# Reading the interface between a minibinder and a cobalt-precorrin 5A hydrolase

The starting design is a 67-residue, three-helix minibinder set against cobalt-precorrin 5A hydrolase / precorrin-3B C17-methyltransferase, of which the sequence here may be one domain.

Target: MTTIPDDVPIVIGLGCATAAEPREIIGLIEMCLSEANLHASQIAAMGTHVRKRDSLALMQAAAHFDLELRFLDDDDLAPGVPGTCEAVAAAAGPLLLGKRKSRYATCAIALAAPGFDLSGFGQPASPSAAMASSTLATSLAGP

Starting design: NPRSLTLEESGLIHALFIEIHRIRNAGYEDAADEMDSIIERAVEGGDFDAERVIDALRRVIERHILN

Predicted complex (target, then binder):
């Protein structure tokens, strides 16, 4: 019984308290995907509020899915949506799953609207950060 | 703790975690765990310095993967 096609792109909106661990956040995301009958391969983006730029746990959770964590400020959020993780997700399109909570984390899922473009979804890593990461990956490639 | 990360520092840390995840998926779990710990300790200690952290990560790679 599927209401959303298996290949439809989705966006994850996240929040957390300081105490959250990556495994808790990853588990919450997986629970939300299962509840909505969606697959991790459908995730086009993950976002959180820019006030969470210090959260290593959110960064590590996004990295687990091989995705960049996007940071949205108040002007980026979907207007009129009361929950922050919901407002983050809803910036990409209509909500598919409203806020779910674990002990220290929150998660919501939205459908990525037609024409969704990651470059318009919050703020990316700086060019300096991208260069540093590429340098580390180059070290793995060897000579 | 003592100071918040800048958005630039957060972007670097996130990019490093993505690369560490790829290293872990390539089968280097011990190296990836040590690299995660280096970043976590640097941030928790309030003295995050990108050049010092990247140098430490490179030493882990050399020790575990290239040798």
């Amino acid at each position: 019984m599927t209401t959303i096609p298996d290949d439809v792109p989705i966006v994850i909106g996240l929040g957390c308290a300081t105490a959250a661990e990556p495994r808790e956040i990853i588990g919450l995301i997986e629970m939300c995907l299962s509840e909505a009958n969606l697959h991790a391969s459908q995730i086009a983006a993950m976002g959180t509020h820019v006030r969470k730029r210090d959260s290593l746990a959110l960064m590590q959770a996004a990295a687990h899915f091989d995705l960049e964590l996007r940071f949205l400020d108040d002007d980026d959020l979907a207007p009129g949506v009361p929950g922050t993780c919901e407002a983050v997700a809803a910036a990409a399109g209509p909500l598919l799953l409203g806020k779910r909570k674990s002990r220290y984390a929150t998660c919501a899922i939205a459908l990525a609207a037609p024409g969704f473009d990651l470059s318009g979804f919050g703020q990316p890593a700086s060019p300096s950060a991208a260069m540093a990461s590429s340098t580390l990956a180059t070290s793995l490639a060897g000579p | 703790n003592p100071r918040s990360l800048t958005l630039e520092e957060s972007g670097l840390i996130h990019a490093l975690f993505i690369e560490i995840h790829r290293i872990r998926n390539a089968g280097y779990e011990d190296a990836a765990d040590e690299m995660d710990s280096i970043i976590e300790r640097a941030v928790e200690g309030g003295d995050f310095d990108a050049e010092r952290v990247i140098d430490a990560l490179r030493r882990v790679i050399e020790r575990h993967i290239l040798n």

All structures and binding outcomes here come from prediction, not measurement.

The binder's helix 1 lies between the target helices carrying Leu56 to His64 and Ala129 to Leu140. Binder helix 2 meets target Leu56 and Gln60, helix 3 covers target Leu136 and Leu140, and the opening loop hydrogen-bonds to target Asp54. Each mutant is made from, and compared with, the parent sequence, meaning the best binder design so far.

## L12E+H21W

Q: Is predicted binding tighter, looser or the same with L12E+H21W?

A: About the same, so the parent sequence stays. On helix 1, Glu12 trades leucine's contact with target Ala129 for a hydrogen bond to target Ser128. Trp21, like histidine, rests on target Ala63 and His64 and bonds to the latter's backbone.

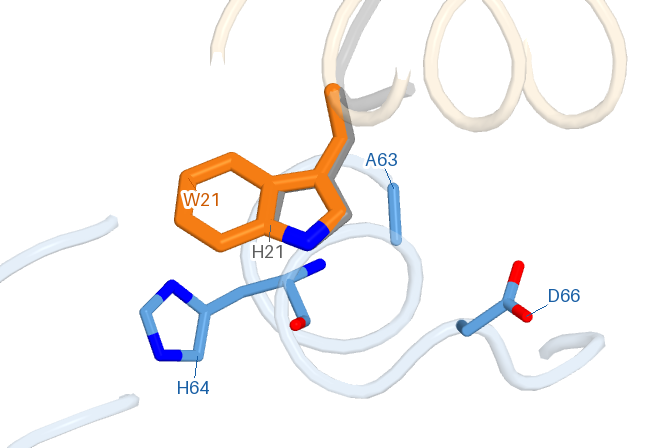
H21W beside target Ala63, His64 and Asp66, with the old side chain gray, the new one orange and the target's residues blue. Only one of the repeated predictions is pictured each time, with dashes for its possible hydrogen bonds; the text goes by what most predictions agree on, which may be fewer bonds.

## I61Y

Q: How does I61Y stack up against the parent sequence on predicted binding?

A: Roughly level, and it is not kept. On helix 3, Ile61 touches target Leu136 and Leu140. The larger tyrosine shifts to target Leu140 and Ala141, exchanging one nonpolar contact for another.

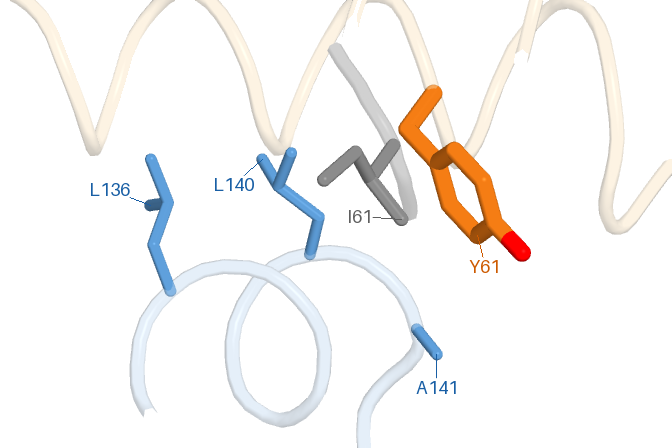
I61Y with target Leu136, Leu140 and Ala141.

## D36E+L66P

Q: Is D36E+L66P predicted to bind more tightly than the parent sequence?

A: No, more weakly, and the mutant cannot be placed reliably. Binder Asp36 and Leu66 only graze target Gln60 and Ser139, respectively, so their contacts explain little. Proline may disturb the end of helix 3, but neither replacement is tested alone.

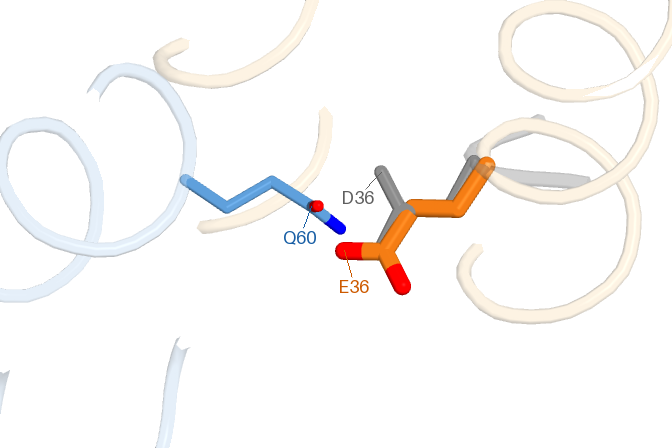
D36E near target Gln60.

## F17Y

Q: What is the computed verdict on F17Y: tighter, looser or the same?

A: Much the same, so it is set aside. Either ring on helix 1 lies against target Leu56, Met59 and Gln60. Elsewhere, binder Glu8 gains a hydrogen bond to target Ser128, while binder Glu40 loses its bond to target Gln60.

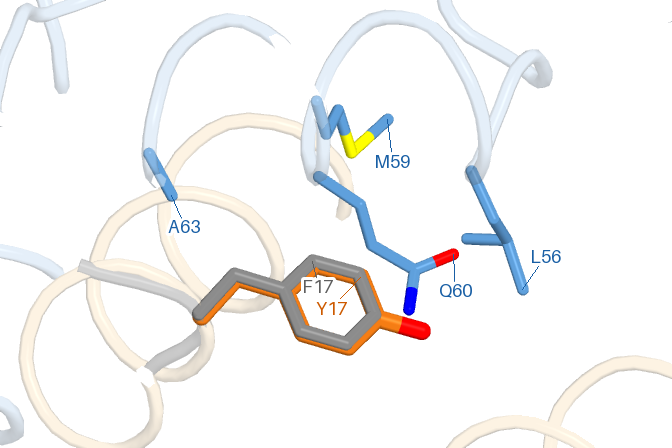
F17Y among target Leu56, Met59, Gln60 and Ala63.

## H21Y+V60A

Q: Where does H21Y+V60A stand against the parent sequence on modelled binding?

A: About level, and neither replacement is retained. Tyr21 reproduces histidine's packing on target Ala63 and His64, along with the backbone hydrogen bond. Position 60, on helix 3, makes no lasting target contact as valine or alanine.

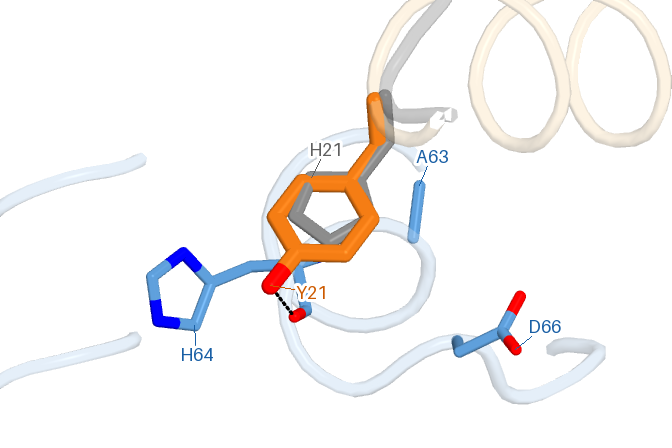
H21Y beside target Ala63, His64 and Asp66.

## I18Y+R22Y

Q: Should we expect tighter binding from I18Y+R22Y?

A: No, predicted binding is weaker, with no dependable arrangement of the complex. In the parent sequence, Ile18 sits on target Ala63 and Arg22 forms a salt bridge with target Asp66. Lost charge pairing or added bulk on helix 1 could be responsible.

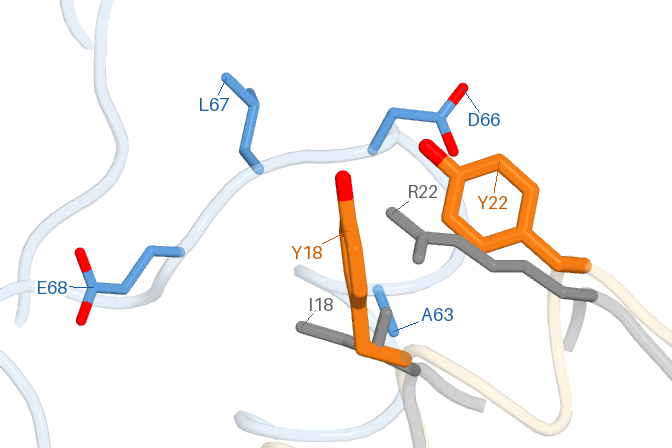
I18Y+R22Y with target Ala63, Asp66, Leu67 and Glu68.

## S10A+L12P

Q: Does S10A+L12P make modelled binding tighter, looser or the same?

A: Looser, and the binder's placement becomes uncertain. Alanine lacks the hydroxyl that links binder Ser10 to the backbone of target Arg53. Proline replaces a leucine resting on target Ala129 and may also distort helix 1. Either could contribute.

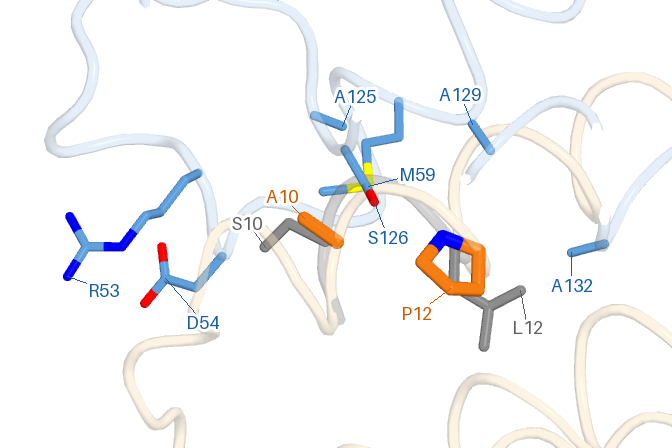
S10A+L12P near target Arg53, Asp54, Ala129 and Ala132.

## I13Y+H14L

Q: How does I13Y+H14L compare with the parent sequence on predicted binding?

A: Far behind it, without a trustworthy bound structure. Binder Ile13 and His14 both touch target Met59, and His14 hydrogen-bonds to the target backbone at Met59, Leu67 and Leu69. Leucine's side chain cannot make those bonds, and tyrosine may crowd position 13, but the effects are not separated.

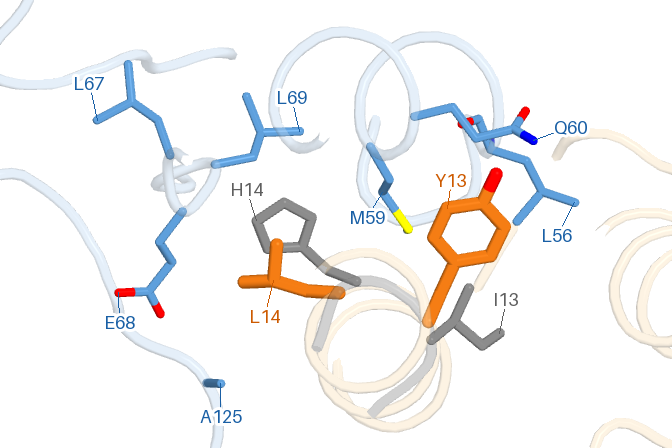
I13Y+H14L laid onto the earlier design's pose, near target Leu56, Met59, Leu67 and Leu69.

## I61L

Q: Is I61L computed to hold the target more tightly?

A: No, predicted binding is essentially unchanged, and isoleucine stays. Leu61 keeps the contact with target Leu140 but gives up target Leu136. As with tyrosine, this suggests that exact shape matters little here.

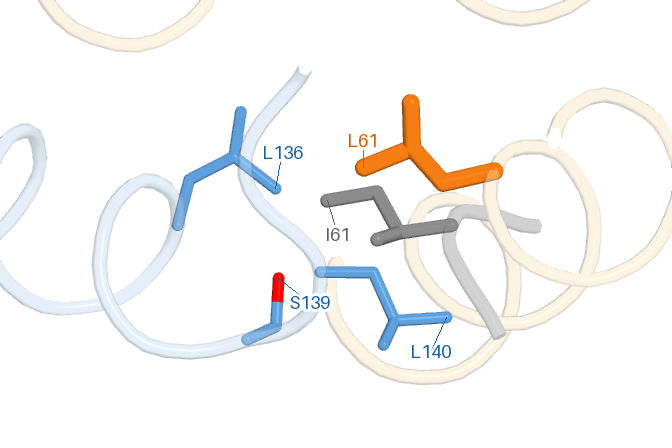
I61L with target Leu136, Ser139 and Leu140.

## E8Y

Q: Tighter, looser or the same: what is predicted for E8Y?

A: About the same, so it is not adopted. On helix 1, Glu8 skims target Ser126, Ser128 and Ala129, and Tyr8 likewise only brushes target Ser128 and Met131. Binder Leu7 loses contact with target Arg53 at no evident cost.

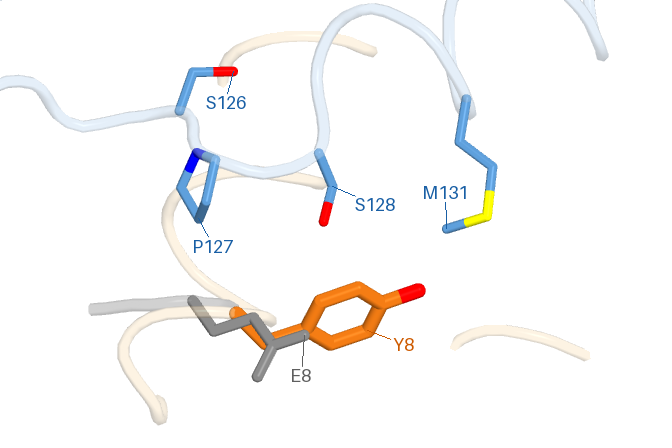
E8Y near target Ser126, Pro127, Ser128 and Met131.

## F17D

Q: How does F17D fare against the parent sequence on computed binding?

A: It falls behind, and no reliable complex emerges. Binder Phe17 covers target Leu56, Met59 and Gln60. A short, charged aspartate probably suits this largely nonpolar patch poorly, whereas tyrosine preserves the ring.

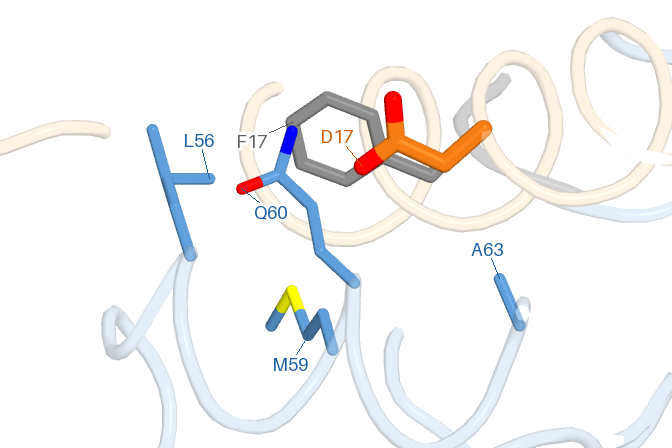
F17D among target Leu56, Met59, Gln60 and Ala63.

## E8D+H14Q

Q: Is E8D+H14Q predicted to bind more tightly than the parent sequence?

A: Yes, far more tightly, and it becomes the parent sequence. Asp8 remains marginal, just reaching target Ser126. Gln14 still touches target Met59 and Leu69, but keeps only the Leu69 backbone bond. Binder Leu7, Ser10 and Ile18 gain packing on target Val50, Phe71 and Glu68, respectively. Flexible glutamine may let helix 1 settle better, although neither replacement is isolated.

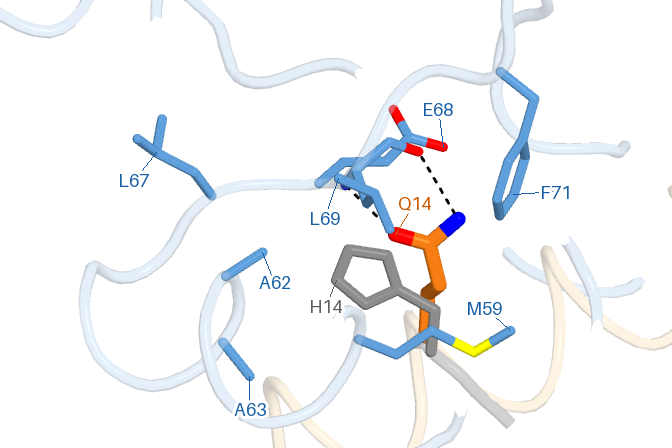
H14Q with target Met59, Leu67, Glu68, Leu69 and Phe71.

## S10T+E19I

Q: Is binding expected to be tighter, looser or the same with S10T+E19I?

A: Much the same, so the parent sequence holds. Thr10 keeps the bond to target Arg53's backbone and adds contact with target Met59. Farther along helix 1, Ile19 still touches target Ser133 and Leu136 but loses the hydrogen bond to Ser133. Binder Leu7 also loses packing, so gains and losses may cancel.

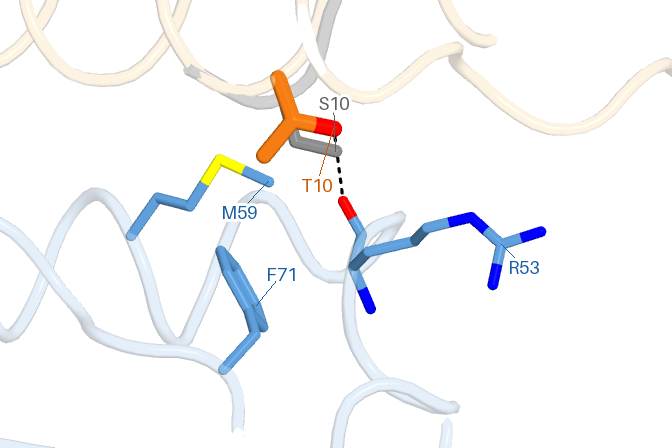
S10T beside target Arg53, Met59 and Phe71.

## S4F+F17V

Q: How does S4F+F17V stack up against the parent sequence on modelled binding?

A: Far behind it. In the opening loop, Phe4 leans on target Arg53 and Asp54 but lacks serine's hydrogen bond to Asp54. Val17 retains target Gln60 while losing Leu56 and Met59, and binder Glu40 no longer bonds to target Gln60. Losing the ring plausibly hurts, as with F17D, though S4F may share the blame.

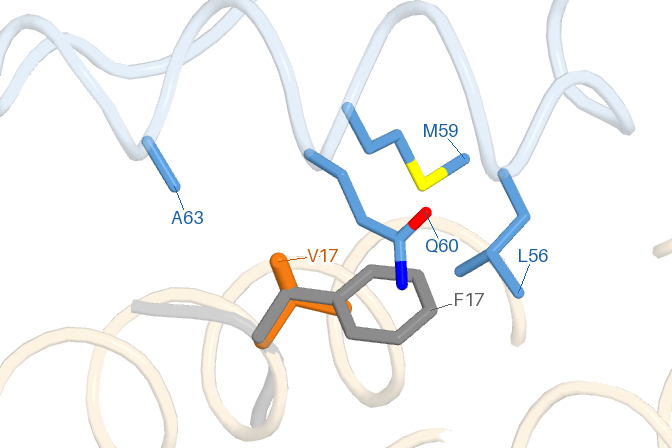
F17V among target Leu56, Met59, Gln60 and Ala63.

## L7Y

Q: Does L7Y tighten predicted binding?

A: No, it is essentially unchanged, and leucine stays. Early in helix 1, Leu7 contacts target Val50, Arg53, Phe71 and Gln123. Tyrosine keeps Gln123, reaches target Ser126 and bonds to target Pro124's backbone, apparently an even trade of packing for polar contact.

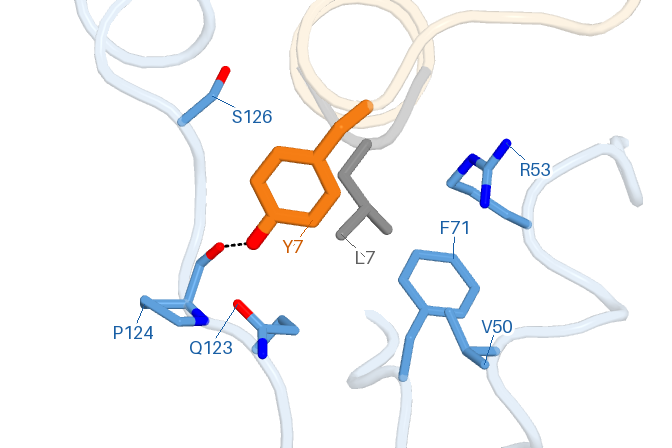
L7Y with target Val50, Arg53, Phe71, Gln123, Pro124 and Ser126.

## G11Q

Q: What is the predicted verdict on G11Q: tighter, looser or the same?

A: Tighter, and G11Q joins the parent sequence. Gly11, on helix 1, has no side chain and hardly reaches target Ala129. Glutamine extends to a target loop, lying against Ala125 and hydrogen-bonding to the backbone of Pro124 and Ser126. This anchorage probably outweighs some packing lost by binder Leu5 and Leu7, and replacing glycine may also steady the helix.

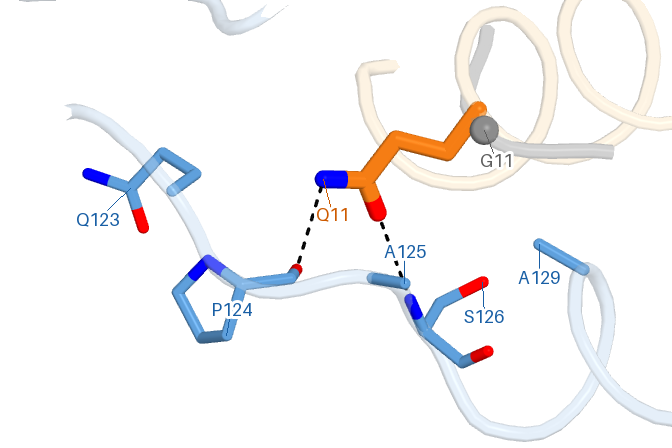
G11Q beside target Pro124, Ala125, Ser126 and Ala129.

## Q14S+R58Q

Q: Where does Q14S+R58Q stand against the parent sequence on computed binding?

A: Ahead of it, and both replacements carry forward. The smaller Ser14 gives up packing on target Glu68 and Leu69 but preserves the Met59 contact and the Leu69 backbone bond. On helix 3, Arg58 only skirts the target, whereas Gln58 hydrogen-bonds to target Ser139. The gain could come from either or both.

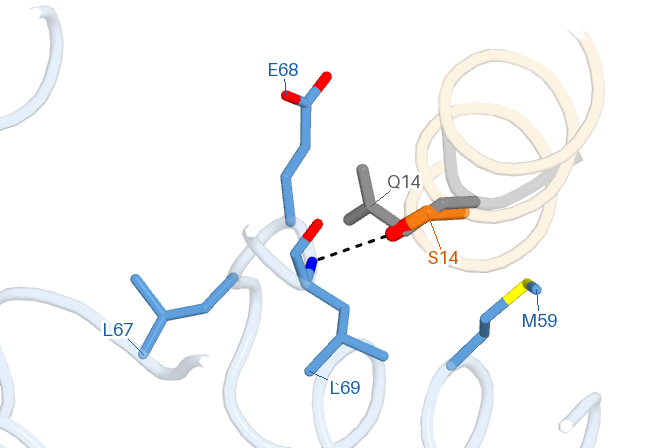
Q14S with target Met59, Leu67, Glu68 and Leu69.

## L12T+E19R

Q: Is L12T+E19R expected to bind more tightly than the parent sequence?

A: No, predicted binding is about the same, and the pair is dropped. Thr12 largely loses leucine's contact with target Ala129 and Ala132. Arg19 keeps target Leu136 but loses the bond to target Ser133. Binder Leu16 gains contact with target Ala132, perhaps compensating.

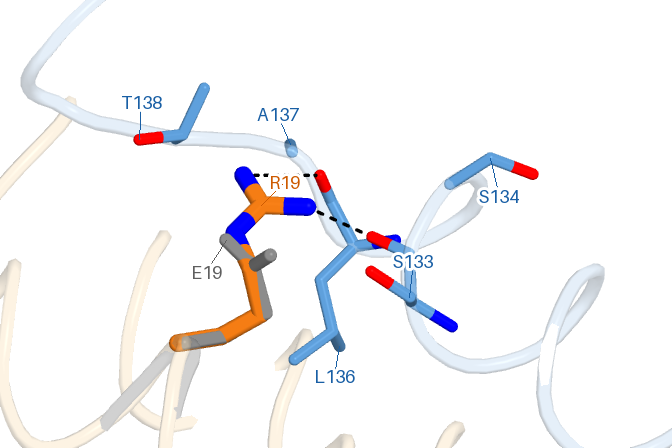
E19R near target Ser133, Leu136 and Ala137.

## A15I+H21N

Q: Is modelled binding tighter, looser or the same with A15I+H21N?

A: Roughly the same, so neither is kept. On helix 1, Ile15 exchanges alanine's contact with target Ala129 for target Glu68, Ala125 and Ser133. Asn21 moves the backbone hydrogen bond from target His64 to Ala63, suggesting that a ring is dispensable here.

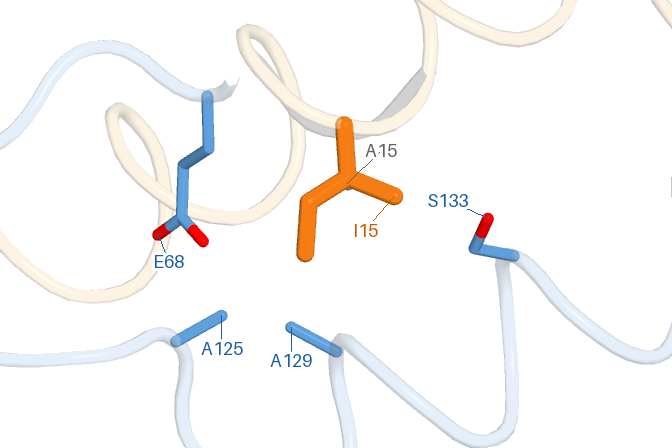
A15I with target Glu68, Ala125, Ala129 and Ser133.

## What this target wants from a binder

The best design overall carries E8D+G11Q+H14S+R58Q and is predicted to bind far better than the start, with a confidently modelled interface.

Final design: NPRSLTLDESQLISALFIEIHRIRNAGYEDAADEMDSIIERAVEGGDFDAERVIDALQRVIERHILN

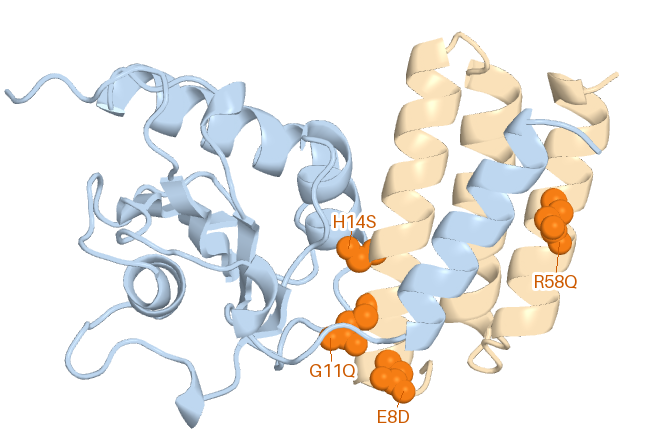
The whole final complex, with the target pale blue, the binder pale orange and side chains that differ from the start as orange spheres.

The predictions favor an interface carried by helix 1, with polar side chains reaching exposed target backbone. The clearest case is glutamine at binder position 11, facing target Pro124 and Ser126. At position 14, serine or glutamine bonds to target Leu69, although each arrives with a companion replacement. At position 10, serine or threonine bonds to target Arg53.

They also favor an aromatic ring at position 17, over target Leu56 and Met59. The best design keeps nonpolar Ile13, Leu16 and Ile18, pairs Arg22 with target Asp66, and bonds Ser4 and Gln58 to target Asp54 and Ser139, respectively. Binder positions 7, 8, 12, 15, 19, 21 and 61 accept some variety with little predicted change.

The predictions argue against aspartate at 17. From paired replacements, and so less certainly, they also discourage valine at 17, proline within the helices, tyrosine at 13 or 18, and loss of the polar interactions at 4, 10, 14 and 22.